# A nanobody at the edge of a Cas6 strand

We begin with a 125-residue nanobody modelled against the type I-MYXAN CRISPR-associated protein Cas6/Cmx6 from an unclassified Nostoc.

Here is the target, possibly one domain of that protein: MDLIFNLIGETVPLDHGHELFSAIAHFEPELHKLNTVGIHTIVGIPKEGVIQLTKNSRLRIRLPVDQVRLVYPLAGKSLKIGKHTIRLGIPEIYLLEPAERLRSRIVIIQGYQEPGC

And here is the starting design: QVQLQESGGGLVQPGGSLRLSCAASGLTESSYFMGWFRQAPGKEREFVAMIIWPAGFTDYADSVKGRFTISRDNGKNTVYLQMDSLKPEDTAVYYCAATKGRRLRSLSYDSFNSWGQGTQVTVSS

Computed backbone of the complex, before any changes:
Amino acid sequence: MDLIFNLIGETVPLDHGHELFSAIAHFEPELHKLNTVGIHTIVGIPKEGVIQLTKNSRLRIRLPVDQVRLVYPLAGKSLKIGKHTIRLGIPEIYLLEPAERLRSRIVIIQGYQEPGC
Amino acid sequence: QVQLQESGGGLVQPGGSLRLSCAASGLTESSYFMGWFRQAPGKEREFVAMIIWPAGFTDYADSVKGRFTISRDNGKNTVYLQMDSLKPEDTAVYYCAATKGRRLRSLSYDSFNSWGQGTQVTVSS
Repeated sequence: MDLIFNLIGETVPLDHGHELFSAIAHFEPELHKLNTVGIHTIVGIPKEGVIQLTKNSRLRIRLPVDQVRLVYPLAGKSLKIGKHTIRLGIPEIYLLEPAERLRSRIVIIQGYQEPGC
Repeated sequence: QVQLQESGGGLVQPGGSLRLSCAASGLTESSYFMGWFRQAPGKEREFVAMIIWPAGFTDYADSVKGRFTISRDNGKNTVYLQMDSLKPEDTAVYYCAATKGRRLRSLSYDSFNSWGQGTQVTVSS
């Protein structure tokens, strides 16, 4: 399944994958032991060492349905990503279709969530 | 078409219990998000509880956590709301709701596209 959070904030570091994972794992340390949770990098407008967030910028986390309780509590939390801070909204929930689950062969933390890999 | 019919409403004393049922017809595996909402007179319809099928994950409004339990019968296309420790502020028309499809955008009532006619719950001494 996917949990897709709206973001409240202005910027994140241009290269934020590691710090994003660390910020999330601060709230749920069990994530350090798991290889089933994929954290997508945040997309926005690149400018001078930062990514400027837009209203379309979102944090997408892909996980097995039986692990939703580990990630859902991030709703309403603030993440410190380097010197930047973002707040998470209540997530949109999407249940993957069977074919999408089969094509989702590997869930890798940081930077690996591009379709067609 | 998904059709929803609530039952089990009534009059109870404070501290009492009720079990609401929502019988669904035309439900398929594509009805993955079901929930309960309530509407008191002069108020907007508010979220009470949600269940994700088949995962069994549940979520609740803060005002009902620890008192209400949502469940789904795997074999009967029926969703239940067990309401314990009822308070006068729980008085409302209770609505069963469902989505069609694999996406729930929010817990607001406008994210649900199938509704029952409602059942009255009155908590009064």

Every structure and binding outcome we discuss is computed, not measured. Residues are numbered sequentially along each chain, with no antibody scheme.

The nanobody's CDR3 runs along a target strand, its backbone hydrogen-bonded to Ile93 and Leu95 and its arginines paired with the target's Glu92 and Glu97. CDR1 and part of CDR2 cover Ile93 and Leu95, and CDR2 continues past the target's Val65 to a helix carrying Val68, Arg69 and Tyr72.

All mutations are in the nanobody. Each design is made from, and compared with, the best so far, which we call the reference.

## The contacts around Leu95 and the helix

Our first design has tryptophan in place of Tyr32, which rests on the target's Leu95, and serine in place of Asp59, which touches and hydrogen-bonds to the target's Tyr72. It ranks far worse than the start. The model cannot place it reliably, so we can only guess whether the larger ring or the shorter polar side chain is responsible.

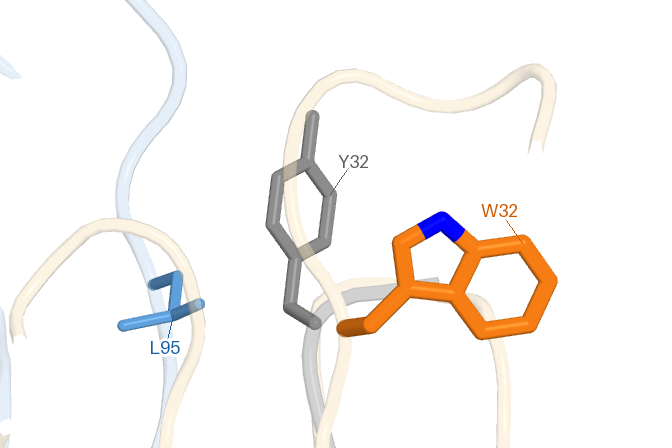
Tryptophan in place of Tyr32 near Leu95, with the old side chain gray, the new one orange and the target's residues blue. Here and below, any dashes link polar atoms that lie close in one sampled model; the description keeps to bonds found in a majority of the models.

Now take leucine in place of Tyr32, again beside Leu95, with tyrosine in place of Phe57, whose ring lies across the target's Val68, Arg69 and Tyr72. This is a much poorer predicted binder, also without a dependable pose. An added hydroxyl could be costly to bury against the helix, but we cannot separate the two mutations.

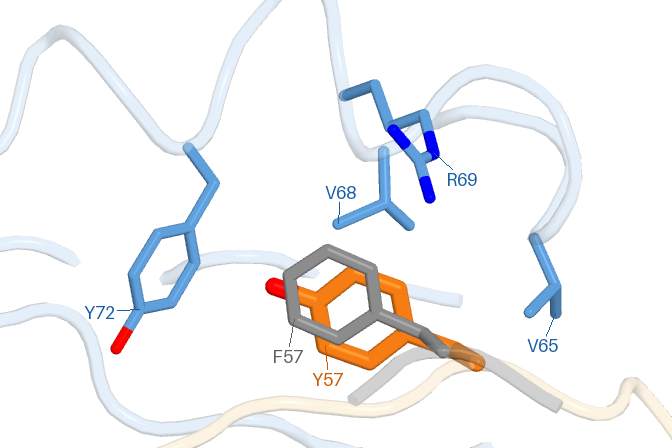
Tyrosine in place of Phe57, with the target's Val65, Val68, Arg69 and Tyr72.

Next comes isoleucine in place of both Phe33, which covers the target's Ile93 and Leu95, and Leu104, whose backbone bonds to Ile93. The design underperforms badly in silico. The isoleucines keep those contacts, and Ile104 also leans on Ile93, but the nanobody shifts. Its Met50 meets the target's Tyr72, while its Tyr32 and Ile52 leave the hydrophobic patch. Side chains that branch near the backbone may seat the loops differently.

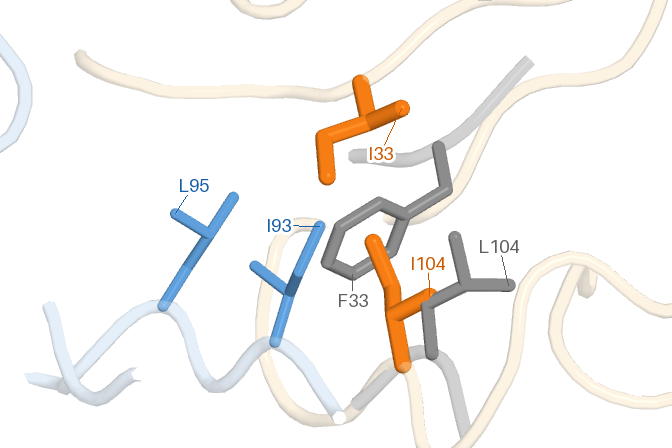
Isoleucine in place of Phe33 and Leu104, with the target's Ile93 and Leu95.

In CDR2, consider aspartate in place of Gly56 and glycine in place of Thr58, neither of which consistently touches the target. This design ranks better and becomes the reference. The new residues make no steady contact either, although the nanobody's Leu104 now settles against Ile93. The loop may be adjusting its shape, but contacts at the mutated positions do not explain the gain.

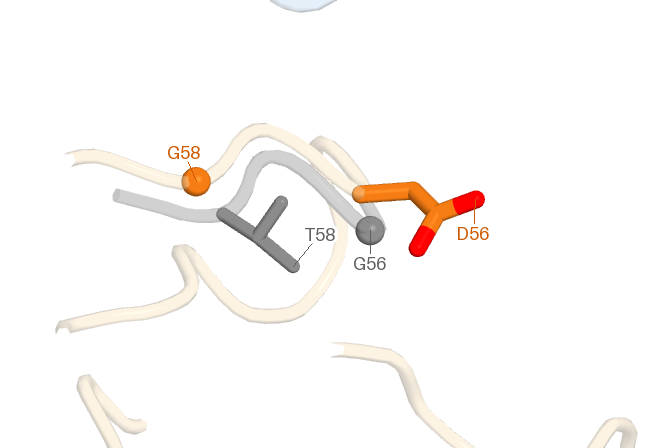
Aspartate in place of Gly56 and glycine in place of Thr58, with no target residue near enough to draw.

## CDR3 along the strand

What about phenylalanine in place of Arg102? The arginine lies along the target from Tyr94 to Glu97, hydrogen-bonds to the backbones of Leu95 and Leu96, and forms a salt bridge with Glu97, though it also sits near the target's positively charged Arg101. The design is predicted to bind much more weakly. Phenylalanine keeps the backbone bond to Leu95 and touches Leu95 and Glu97. Losing arginine's polar interactions probably outweighs any relief from repulsion.

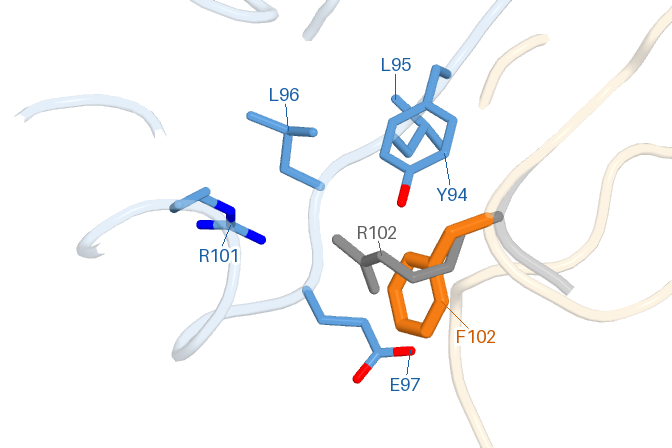
Phenylalanine in place of Arg102, with the target's Tyr94 through Glu97 and Arg101.

Another design puts isoleucine in place of that same Arg102 and glutamine in place of Arg103, which rests on the target's Tyr94 and forms a salt bridge with Glu92. It ranks far below the reference. Ile102 retains only Leu95 as a partner, and Gln103 only Tyr94. Neither engages a glutamate, which suggests that this acidic stretch favors long, positive side chains.

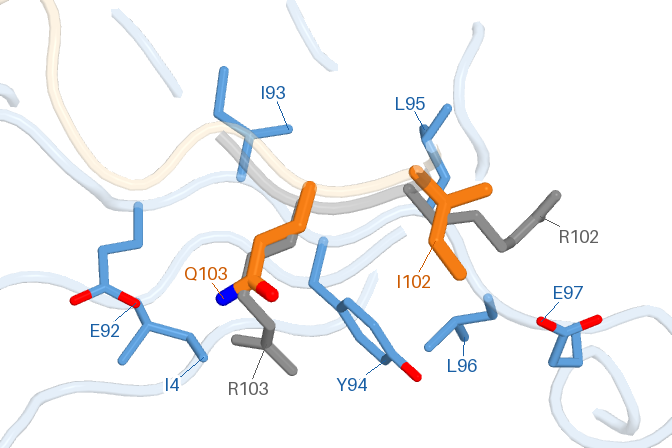
Isoleucine in place of Arg102 and glutamine in place of Arg103, along the target's Glu92 through Glu97.

Then we have methionine in place of Leu104, which both touches the target's Ile93 and bonds to its backbone. By the model, this design is much less likely to bind. The backbone bond survives, but the packing goes, and the nanobody's Leu107 loses a contact it makes with the target's Ile90 in the reference. Flexible methionine seems to fill this space less well than leucine.

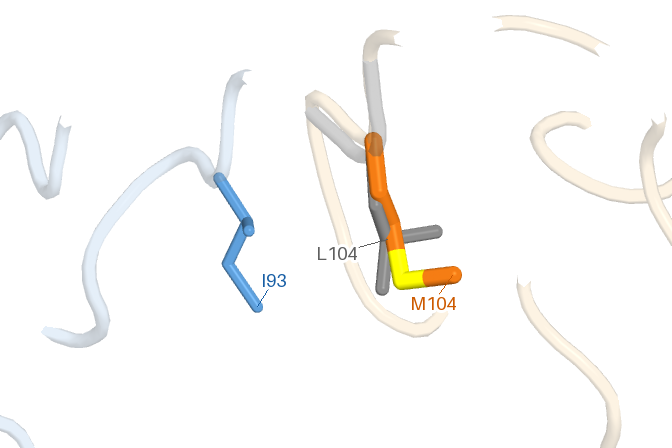
Methionine in place of Leu104, beside the target's Ile93.

## The Ile93 and Leu95 patch and its polar neighbors

Back in CDR1, we put arginine in place of Phe33, the ring over the target's Ile93 and Leu95. The result is a far poorer predicted binder, with no trustworthy placement. A likely reason is that a charged group gives up water here and gets little back from these hydrocarbon side chains.

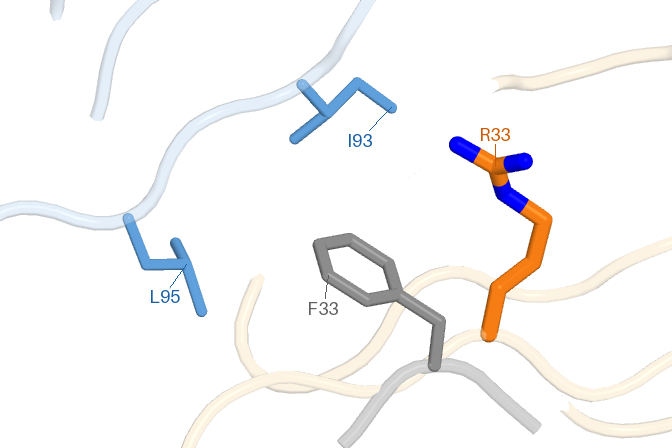
Arginine in place of Phe33, with the target's Ile93 and Leu95.

The next design carries leucine in place of Ile52, which touches the target's Ile93, and isoleucine in place of Phe57, the ring on the target's helix. It ranks far worse, and its pose is too uncertain to read. Both mutations keep a hydrophobic side chain, so shape or size presumably matters for at least one position.

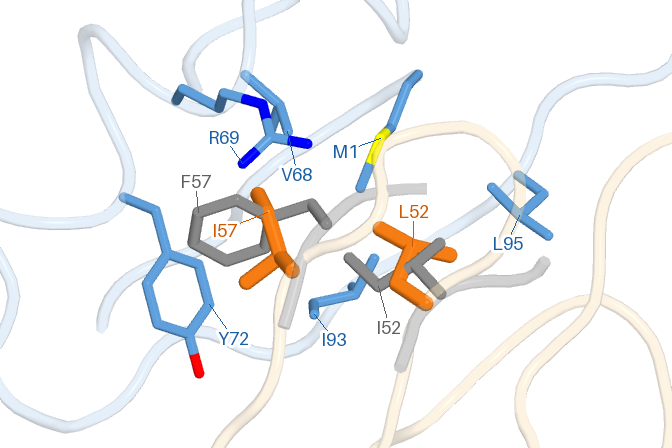
Leucine in place of Ile52 and isoleucine in place of Phe57, with the target's Val68, Arg69, Tyr72, Ile93 and Leu95.

Suppose we have histidine in place of both Arg102 and Arg103, the partners of the target's Glu97 and Glu92. The design underperforms in silico, plainly but less severely than the earlier arginine replacements. His102 keeps the backbone bond to Leu95 and hydrogen-bonds to Glu97, while His103 hydrogen-bonds to Glu92 and Tyr94. These bonds may partly make up for the lost salt bridges.

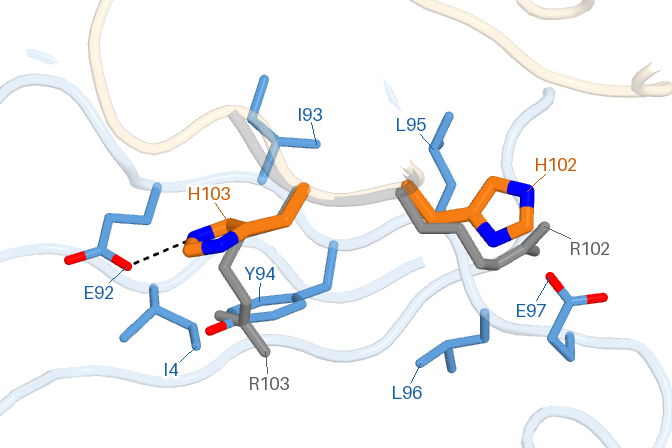
Histidine in place of Arg102 and Arg103, along the target's Glu92 through Glu97.

Now we combine glycine in place of Phe33, over Ile93 and Leu95, with glutamate in place of Asp56, which has no regular target partner. Predicted binding is much weaker. Glu56 gains a backbone hydrogen bond to the target's Arg69, but Gly33 loses touch with the patch, and the nanobody's Arg102 loses its bond to Leu96. The missing ring is a plausible cause, though it is not isolated here.

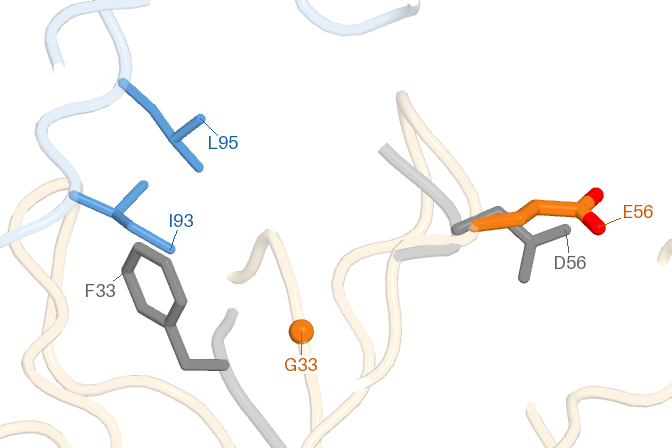
Glycine in place of Phe33 and glutamate in place of Asp56, with the target's Ile93 and Leu95.

With valine in place of Arg102, we return to the residue spanning the target's Tyr94 to Glu97. This design ranks far worse. Valine touches Tyr94 and keeps the backbone bond to Leu95, but the nanobody's Ile52 and Leu107 come away from Ile93 and Ile90. Every replacement at position 102 keeps that backbone bond, so the difference appears to lie in arginine's side chain.

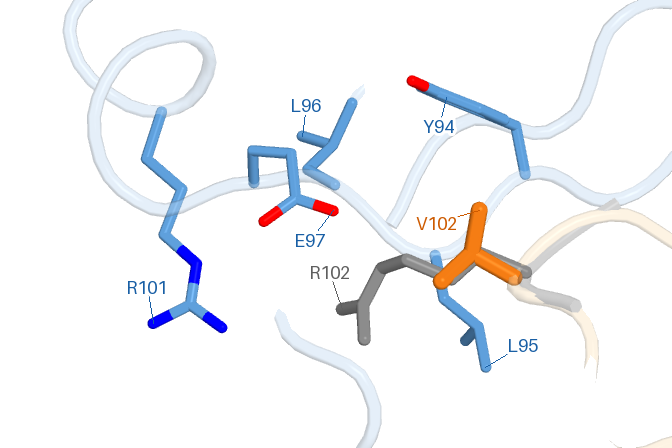
Valine in place of Arg102, with the target's Tyr94 through Glu97 and Arg101.

## Across the site, from Leu95 to Ile90 and Val65

Here is lysine in place of Tyr32, which in the current reference no longer makes steady contact with the target. The design is predicted to bind more tightly, and we carry it forward as the reference. Lys32 lies against the target's Leu95, and the nanobody's Pro54 now does too. Lysine's slender carbon chain may fit beside the leucine while leaving its charge in water.

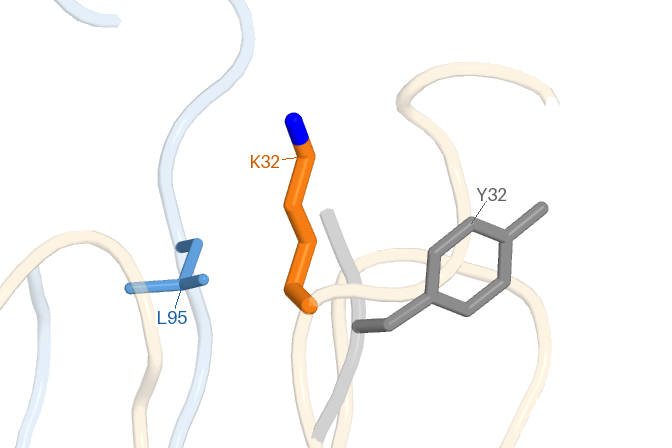
Lysine in place of Tyr32, beside the target's Leu95.

In CDR3, we pair phenylalanine in place of Leu104, which sits on the target's Ile93, with glycine in place of Leu107, which sits on Ile90. The model finds this design much less likely to bind. Phe104 keeps the Ile93 contacts, but Gly107 offers Ile90 nothing. The nanobody's Arg105 trades its Glu92 salt bridge for simple contact and a bond to the backbone of Ile90, and its Pro54 leaves Leu95. Either mutation could be disturbing how the loop sits.

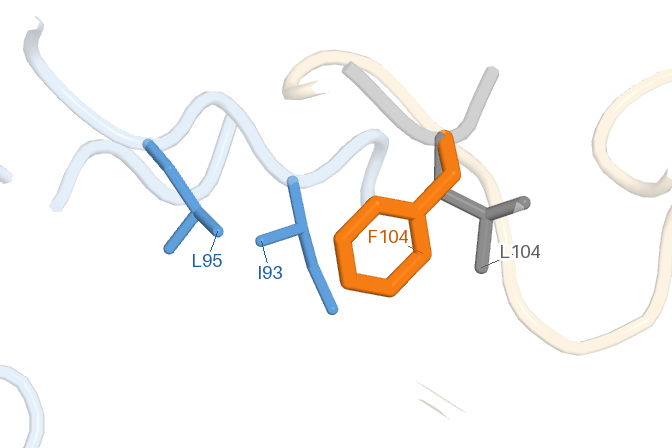
Phenylalanine in place of Leu104, with the target's Ile93 and Leu95.

Next is glycine in place of Asp56, which in this reference makes a backbone hydrogen bond to the target's Arg69, together with isoleucine in place of Leu104, the partner of Ile93. It underperforms by a wide margin in silico and has no reliable pose. Every design that replaces Leu104 fares poorly, but undoing the aspartate may contribute too.

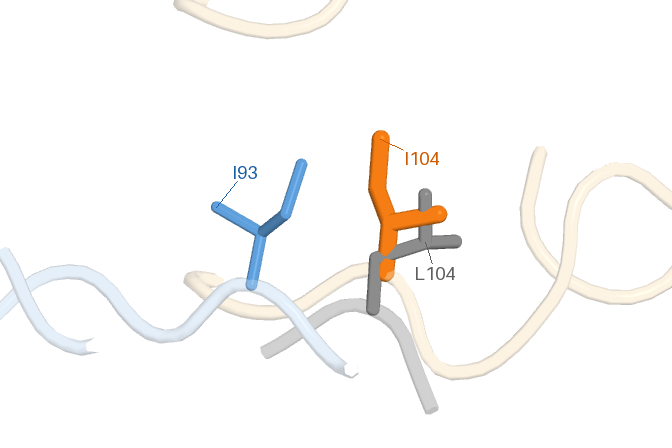
Isoleucine in place of Leu104, beside the target's Ile93.

Consider isoleucine in place of both Ser31, which has no steady target contact, and Pro54, which touches the target's Leu95. This is a better predicted binder and takes over as the reference. Ile31 still has no regular partner, whereas Ile54 reaches both Leu95 and Val65. Bridging those hydrophobic residues is a reasonable explanation, although neither mutation is tested alone.

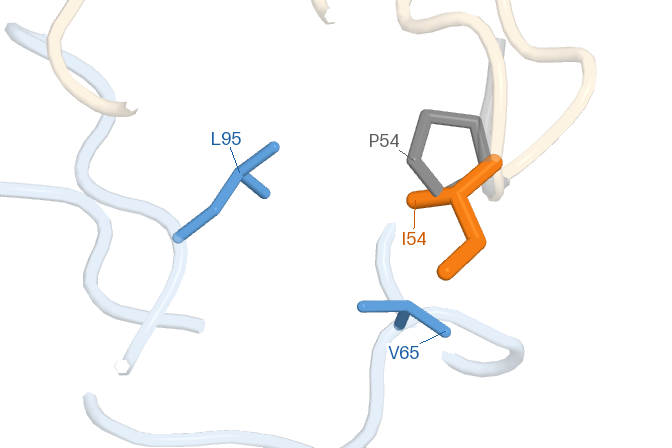
Isoleucine in place of Pro54, with the target's Val65 and Leu95.

Now take alanine in place of Phe33, the cover for Ile93 and Leu95, and proline in place of Arg105, which forms a salt bridge with the target's Glu92. The design ranks far worse. Ala33 falls short of the patch and Pro105 only grazes Glu92. The nanobody's Arg102 recovers a salt bridge to Glu97 that this reference lacks, but that apparently cannot offset the losses.

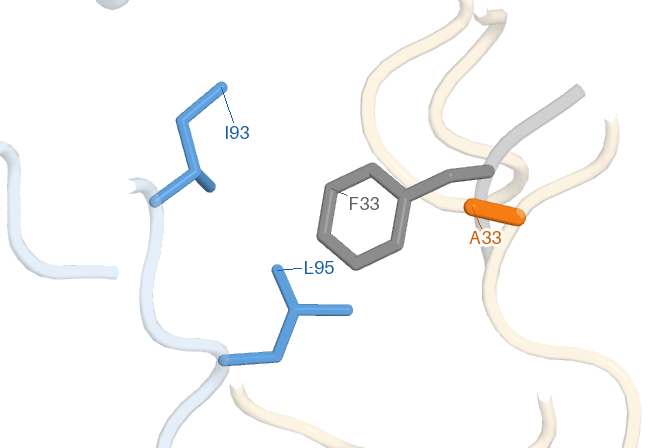
Alanine in place of Phe33, with the target's Ile93 and Leu95.

## The interface as a whole

The best design carries isoleucine in place of Ser31, lysine in place of Tyr32, isoleucine in place of Pro54, aspartate in place of Gly56 and glycine in place of Thr58. It ranks far better than the start, and its interface is predicted with confidence.

Its sequence is: QVQLQESGGGLVQPGGSLRLSCAASGLTESIKFMGWFRQAPGKEREFVAMIIWIADFGDYADSVKGRFTISRDNGKNTVYLQMDSLKPEDTAVYYCAATKGRRLRSLSYDSFNSWGQGTQVTVSS

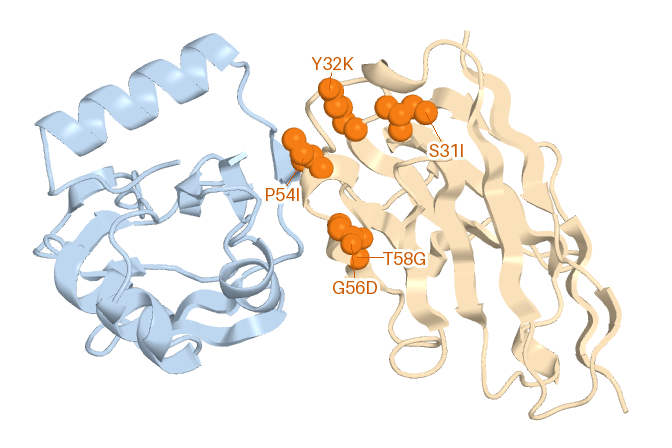
The final complex, with the target pale blue, the nanobody pale orange and the side chains that differ from the start as orange spheres.

So what does this target want? The predictions favor a CDR3 whose backbone pairs with the target's Ile93 and Leu95, with arginines at nanobody positions 103 and 105 facing Glu92. They favor arginine at 102 as well, perhaps as much for its reach and hydrogen bonds as for its charge, since the best design lacks the Glu97 salt bridge.

For hydrophobic cover, they favor the nanobody's Phe33 over Ile93 and Leu95, its Ile52 and Leu104 against Ile93, and its Leu107 against Ile90. Its Phe57 and Asp59 hold the helix at Tyr72. Single mutations support the choices at 33, 102 and 104, while the others rest on paired changes.

The predicted gains come from around this core, in designs with lysine at 32, isoleucine at 31 and 54, and aspartate and glycine at 56 and 58. The predictions argue against shrinking or charging position 33, removing the interface arginines, or assuming that one hydrophobic side chain can stand in for another.